# Shaping a minibinder against a DUF1667 protein

Begin with a phenylalanine. It sits on a helix, the only aromatic side chain in a site otherwise made of aliphatic, small polar and positively charged residues. That site belongs to our target, a DUF1667 domain-containing protein from Lentisphaerota.

Target sequence: MKKALVCISCPMGCCLEAEISEQGEFLGLSGNHCARGAAYARQECLSPTRMVTALLPVPGIVTPLSVRTDKPLPKAQIFPCLEYLKTVKPSLPVRIGDIIVPDILNSGVNIIATRNLPSD

Our starting 90-residue helical binder: NYHTNVKMAKLALKLFNAIAEQVIIKDKDPKIMEEFAEDILDLWDLVMNNKYKKAKRLLKSIARKVEKYGVLTKKIDSLTKEIMKLLEQQ

Here is the predicted structure of the unmutated complex.
């Protein structure tokens, strides 16, 4: 499997092509002009992160709370984080940007509200 | 009518969760989760405000997106049909 990416490790902005095995192993790289581009490509291919959006039920009301990660969450932690979020009981009122869960599962990522929910 | 609206709103939340799971499993673009979250919140608002004709149109649009993005499952189809049935009874 081949992935195209652009190196951000230096001003040259090399266009890179990485080769990944079916098991997720980093097999090789082309297009880099320095070791920093190779290190960058390996890290990006082996440690994928994704922004996550979720809807949480709020105790006592019908309206769900929309939340998102405040930065990309490691892909391997997404399902564990979604499972953890099922146990979270947000308190009203909620304002956009409020941290609903700080540092979720020790990821360095916060879960923040994306809508306002007033008090009862 | 209110109890039926609440039932449909809860089903819409279950629909979102089922869609989101498939977006993650199939490693689709994360923006798709955001797009569906907005759609489901809009559907929730329409249902709770008794705007059932608009809700039916939106649900059909959601169903088409589910197919377009390649995330359809039997569970998602069943949830969609259940919400549609309740909307048609209104």
């Amino acid at each position: 499997m081949k992935k195209a990416l652009v190196c951000i490790s230096c001003p040259m902005g090399c266009c890179l092509e990485a080769e990944i095995s079916e098991q997720g192993e980093f097999l090789g790289l082309s297009g880099n002009h320095c070791a920093r581009g190779a290190a960058y490509a390996r890290q990006e291919c082996l440690s994928p992160t994704r922004m996550v959006t979720a809807l949480l039920p709020v105790p006592g009301i019908v309206t769900p709370l929309s939340v998102r990660t405040d930065k990309p969450l490691p892909k391997a932690q997404i399902f564990p984080c979604l499972e953890y979020l099922k146990t979270v009981k947000p308190s009203l009122p909620v304002r956009i940007g409020d941290i609903i869960v700080p540092d979720i599962l020790n990821s360095g990522v916060n879960i923040i509200a994306t809508r306002n929910l007033p008090s009862d | 009518n209110y109890h039926t609206n609440v039932k449909m709103a809860k089903l819409a939340l279950k629909l979102f969760n089922a869609i989101a799971e498939q977006v993650i499993i199939k490693d689709k673009d994360p923006k798709i989760m955001e797009e569906f979250a907005e759609d489901i919140l809009d559907l929730w608002d329409l249902v709770m405000n008794n705007k059932y004709k608009k809700a039916k149109r939106l649900l059909k649009s959601i169903a088409r997106k589910v197919e377009k993005y390649g995330v359809l499952t039997k569970k998602i189809d069943s949830l969609t049909k259940e919400i549609m049935k309740l909307l048609e009874q209104q």

Every structure here is a model, and every effect on binding is a computed estimate awaiting experiment. Edits always refer to the binder, and we compare each design with the baseline, the best one so far.

## 1. Leu13Val and Glu34Gln

Leu13, in the binder's first helix, rests against target Leu55 and Pro57; Glu34, in its second, grazes target Thr53. The pair of edits is predicted to be strongly unfavorable for binding. Gln34 still grazes Thr53, but Val13 trades both partners for target Pro64. Valine may be too short to cover this hydrophobic patch.

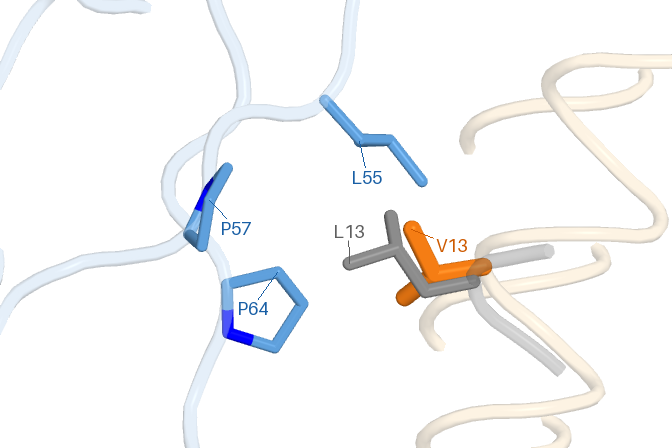
Leu13Val near target Leu55, Pro57 and Pro64, with the old side chain gray, the new one orange and target residues blue. In every panel, a dashed line is a polar contact in that particular model; the text follows the consensus of the predictions, so the two can differ.

## 2. Asp27Glu and Ala37Gly

The binder's loop residue Asp27 forms salt bridges with target Arg50 and Lys75, while Ala37 brushes target Thr53 and Leu55. The computed call: far worse. Glu27 bridges only Lys75, and Gly37 loses touch. New contacts from binder Phe16 and Lys28 do not compensate. The longer acid may fit poorly, or glycine may loosen the second helix.

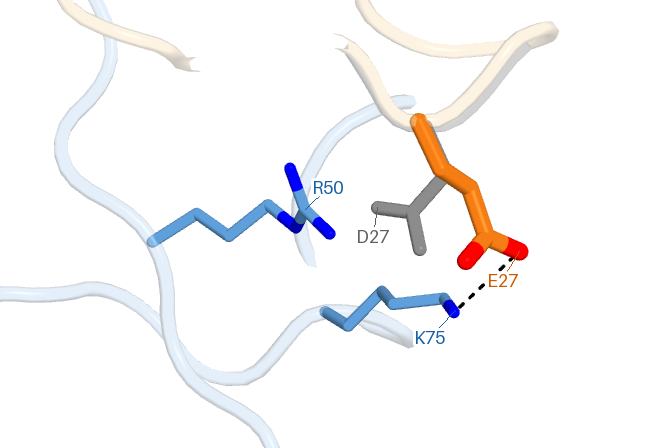
Asp27Glu beside target Arg50 and Lys75.

## 3. Met33Glu and Glu34Pro

Met33 lies against the target's strand residue Thr53, which Glu34 only skims. After these edits, predicted binding improves. Glu33 forms a salt bridge with target Arg50 and a hydrogen bond to the Thr53 backbone, polar partners that plausibly suit a carboxylate better than methionine. Pro34 and binder Phe16 settle against Thr53, and binder Lys28 gains a backbone hydrogen bond to Arg50. Both edits enter the baseline.

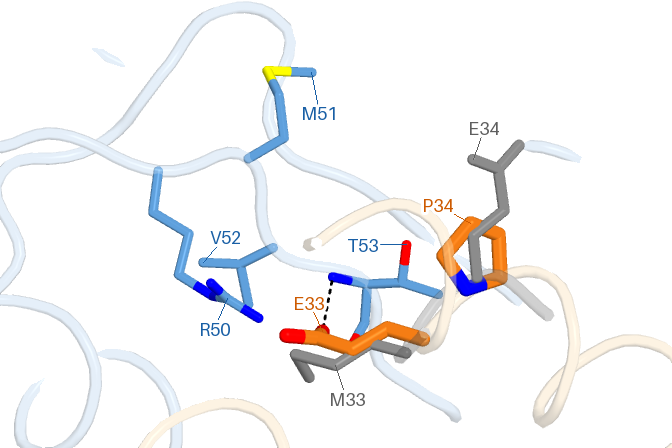
Met33Glu and Glu34Pro along target Arg50, Met51, Val52 and Thr53.

## 4. Ile24Pro and Ile40Leu

Ile24 nestles against Ile78 and Phe79 on the target's helix, and Ile40 against target Leu55. The binder bearing these edits is expected to stick far less well than the baseline. Pro24 keeps both partners and adds target Arg50, but Leu40 loses Leu55. That loss could matter, as could proline straining the first helix.

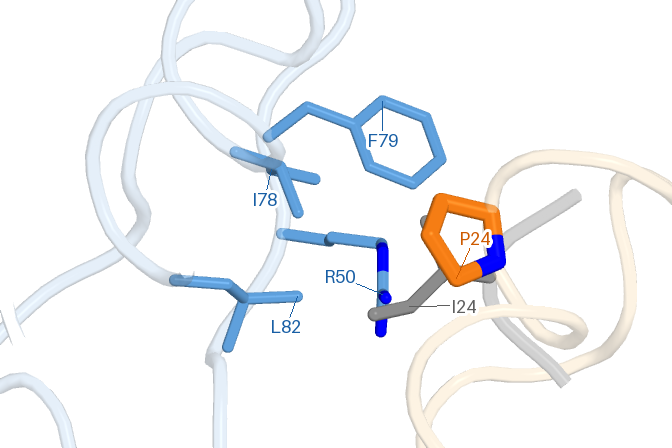
Ile24Pro among target Arg50, Ile78, Phe79 and Leu82.

## 5. Asp27Leu and Glu33Lys

Both acids pair with target Arg50; Asp27 also reaches target Lys75, and Glu33 the Thr53 backbone. If we introduce these edits, the predicted verdict is severe impairment. No reliable pose emerges, so we cannot read contacts. Removing two negative charges and adding a positive one probably clashes with this basic patch.

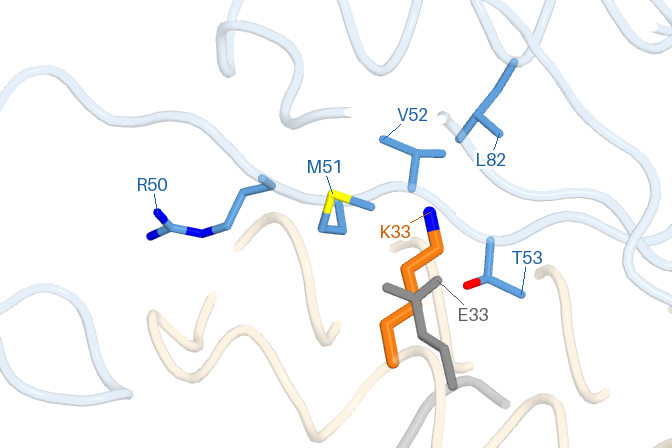
Glu33Lys near target Arg50, Met51, Val52, Thr53 and Leu82.

## 6. Lys28Tyr and Leu41Phe

Lys28 makes a backbone hydrogen bond to target Arg50, and Leu41 contacts target Leu55, Pro64 and Arg115. In this variant, modeled recognition stays about intact. Tyr28 preserves the bond, which needs no particular side chain. Phe41 keeps all three partners and adds target Ser66, while binder Ile24 reaches Arg50. The extra contact brings no clear benefit, and the baseline stands.

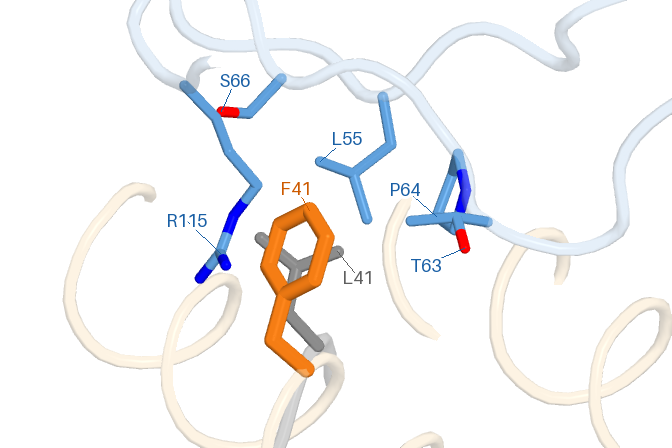
Leu41Phe amid target Leu55, Thr63, Pro64, Ser66 and Arg115.

## 7. Leu13Asn and Leu41Ala

These two leucines share target Leu55; Leu13 also covers target Pro57, and Leu41 target Pro64 and Arg115. The edits are predicted to be highly unfavorable. The model cannot place this binder with confidence. Making one leucine polar and truncating the other likely strips the patch of its hydrophobic cover.

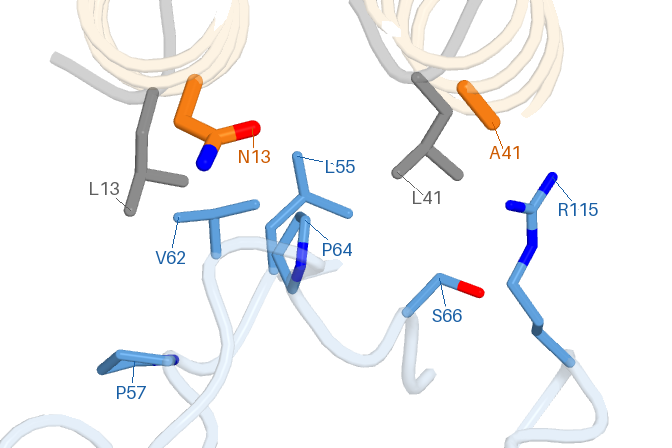
Leu41Ala and Leu13Asn around target Leu55, Pro57, Val62, Pro64, Ser66 and Arg115.

## 8. Pro34Glu and Trp44Ile

Pro34 leans on target Thr53. Trp44 spans the target's loop at Val62, Thr63 and Pro64, hydrogen bonding to the Val62 backbone. The computed call: better. Yet the restored Glu34 only grazes Thr53, and Ile44 retains just Pro64, which binder Leu13 now reaches too. Contacts alone do not explain this; perhaps a smaller side chain lets the helices seat better, or glutamate suits the helix. Both edits carry forward.

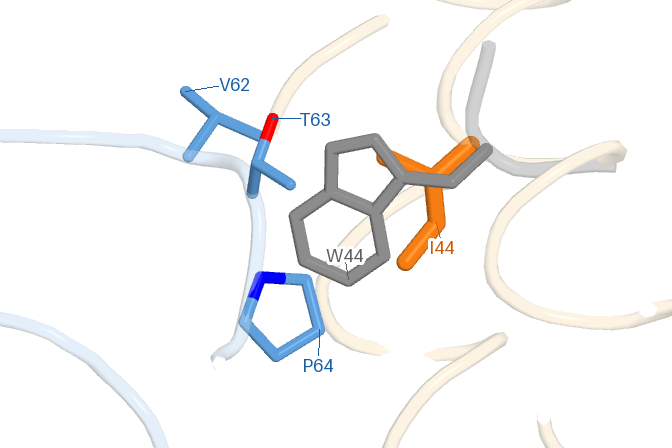
Trp44Ile beside target Val62, Thr63 and Pro64.

## 9. Glu21Leu and Leu41Phe

Glu21 lies against target Phe79, and Leu41 against target Leu55, Pro64 and Arg115. Predicted binding deteriorates after these edits. Leu21 still meets Phe79, but Phe41 now touches only target Thr63 and Arg115. Since design 6 tolerated this ring, either its fit depends on neighbors such as binder residue 44, or Leu21 carries the cost.

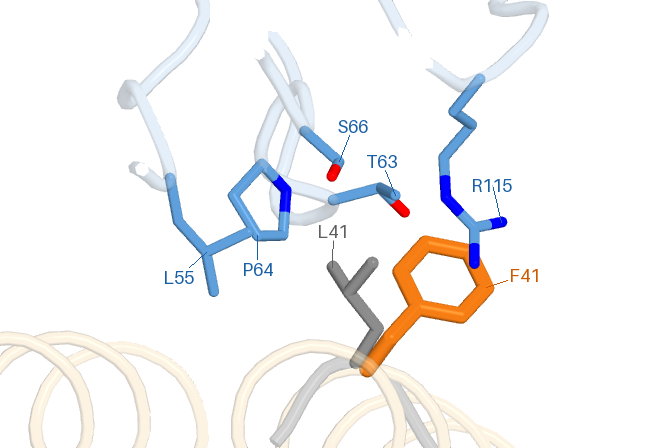
Leu41Phe with target Leu55, Thr63, Pro64, Ser66 and Arg115.

## 10. Glu38Ser and Leu41Ile

Glu38 has no lasting target partner, while Leu41 has its same three. This binder is expected to stick about as well as the baseline, which we keep. Ser38 stays unengaged. Ile41 holds target Leu55 and Arg115, although both it and binder Leu13 lose target Pro64. A similarly sized hydrophobic residue apparently suffices.

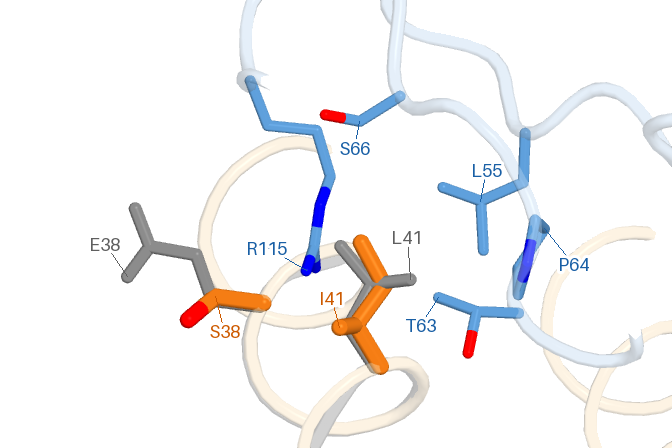
Leu41Ile and Glu38Ser near target Leu55, Thr63, Pro64, Ser66 and Arg115.

## 11. Ile25Gln and Ile40Val

Ile25 touches target Phe79, and Ile40 target Leu55. With these edits, the predicted verdict is essentially no change. Both contacts survive. Glutamine's methylene groups can presumably lie against the ring, and valine keeps isoleucine's branching near the backbone, which the leucine in design 4 lacks.

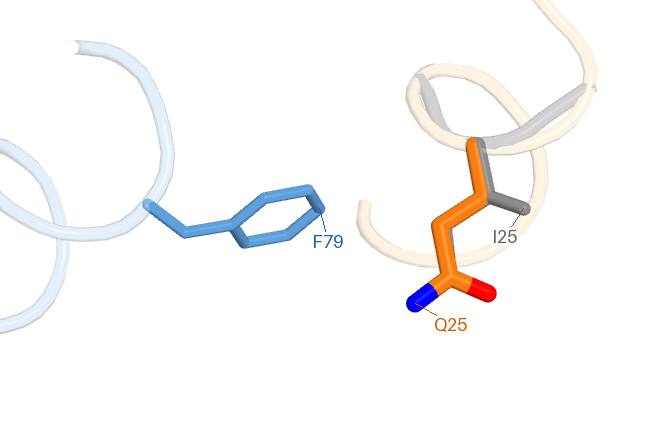
Ile25Gln against target Phe79.

## 12. Val23Leu and Gln89Ser

Val23 just reaches target Arg50; Gln89, in the binder's fourth helix, has no stable target contact. Modeled recognition in this variant is largely intact. Leu23 is equally marginal and Ser89 equally unengaged, suggesting that both positions are peripheral.

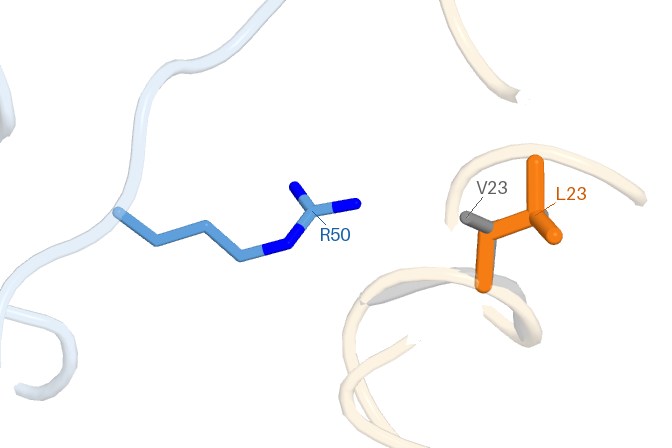
Val23Leu near target Arg50.

## 13. Asn50Ser and Leu87Ile

Neither the binder's loop residue Asn50 nor its fourth-helix Leu87 engages the target. These edits are predicted to be roughly neutral. Their replacements also stay clear. A salt bridge appears between binder Glu38 and target Arg115 without evident benefit, so the baseline stays.

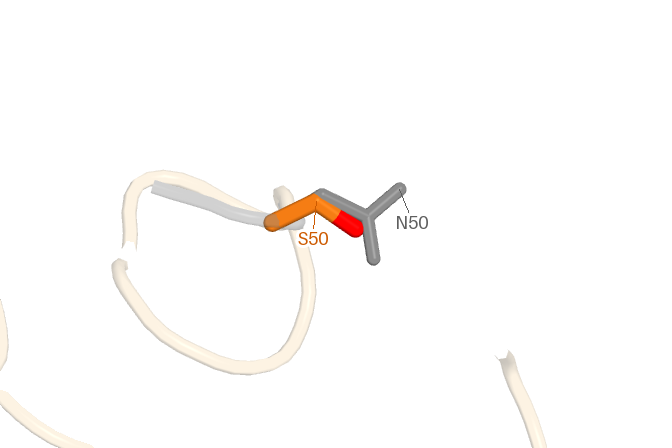
Asn50Ser on the binder, with no target residue near enough to draw.

## 14. Lys28Glu and Glu33His

Lys28 has its backbone bond to target Arg50, and Glu33 ties Arg50 to the target's Thr53 backbone. The computed call: worse. Glu28 disengages, and His33 merely brushes target Met51, Val52 and Thr53. Histidine is probably a poor substitute for the carboxylate, and an acid at position 28 does not rescue it.

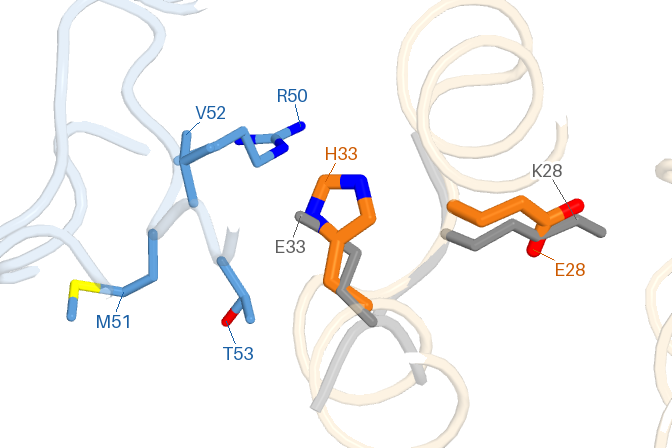
Glu33His and Lys28Glu near target Arg50, Met51, Val52 and Thr53.

## 15. Phe16Ile and Glu34Leu

Phe16 covers Ala54 and Leu55 on the target's strand, while Glu34 skims target Thr53. Predicted binding weakens after these edits. Leu34 remains marginal, and Ile16 keeps only Leu55. The broad ring likely covers this strand better than isoleucine can.

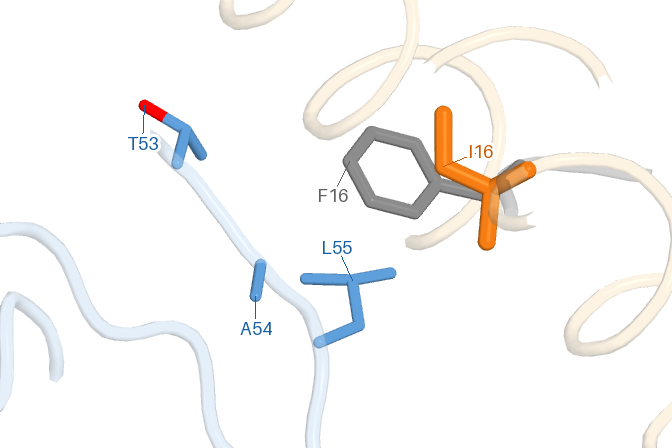
Phe16Ile over target Thr53, Ala54 and Leu55.

## 16. Ala37Met and Ile44Val

Ala37 now sits against target Leu55, and Ile44 against target Pro64. The binder bearing these edits is expected to stick much less well than the baseline. Met37 adds target Thr53 and Ser66, but Val44 hardly reaches Pro64. Binder Leu13 also loses Pro64, and binder Leu41 loses target Arg115. Methionine may wedge the surfaces apart, or valine may be too short.

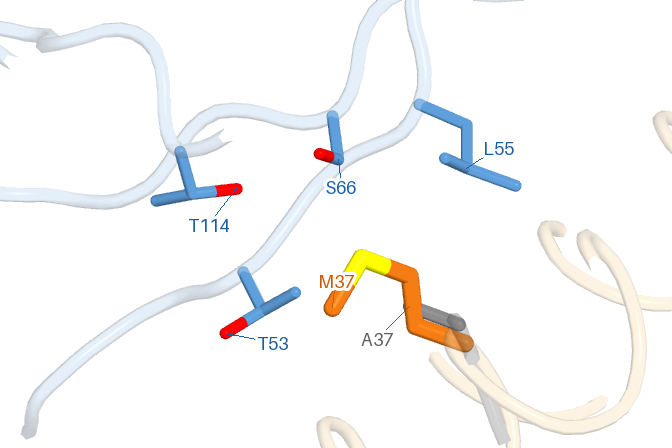
Ala37Met among target Thr53, Leu55, Ser66 and Thr114.

## What this target wants

The best overall is design 8, which differs from the start only by Met33Glu and Trp44Ile. It has a confidently modeled interface and is predicted to bind far better than the starting binder.

Final sequence: NYHTNVKMAKLALKLFNAIAEQVIIKDKDPKIEEEFAEDILDLIDLVMNNKYKKAKRLLKSIARKVEKYGVLTKKIDSLTKEIMKLLEQQ

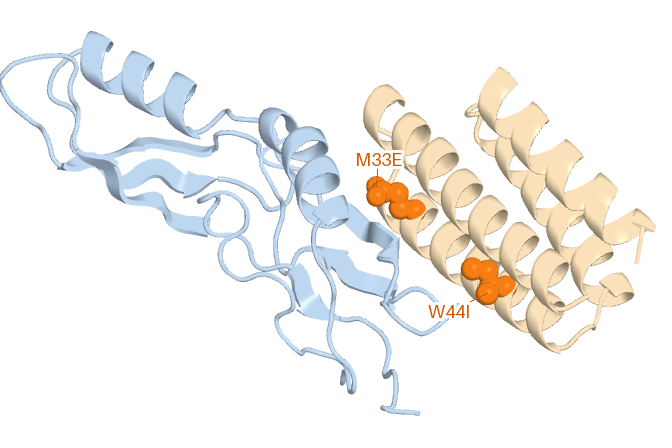
The final complex, with the target pale blue, the binder pale orange and side chains that differ from the start as orange spheres.

Because the edits come in pairs, our lessons about single positions remain inferences. The predictions favor hydrophobic cover around target Leu55 and Pro64: on the binder, leucine at 13, phenylalanine at 16, a small alanine at 37, isoleucine or valine at 40, leucine or isoleucine at 41, and isoleucine at 44. At the target's basic patch they favor acids, with binder Asp27 facing Lys75 and Glu33 joining Arg50 to the Thr53 backbone. Binder Ile24 covers target Ile78 and Phe79, while neighboring position 25 tolerates glutamine.

The predictions argue against shrinking the central leucines, replacing either acid, putting proline at 24, or choosing glycine or methionine at 37. Here, matching charge and size appears to matter more than adding contacts.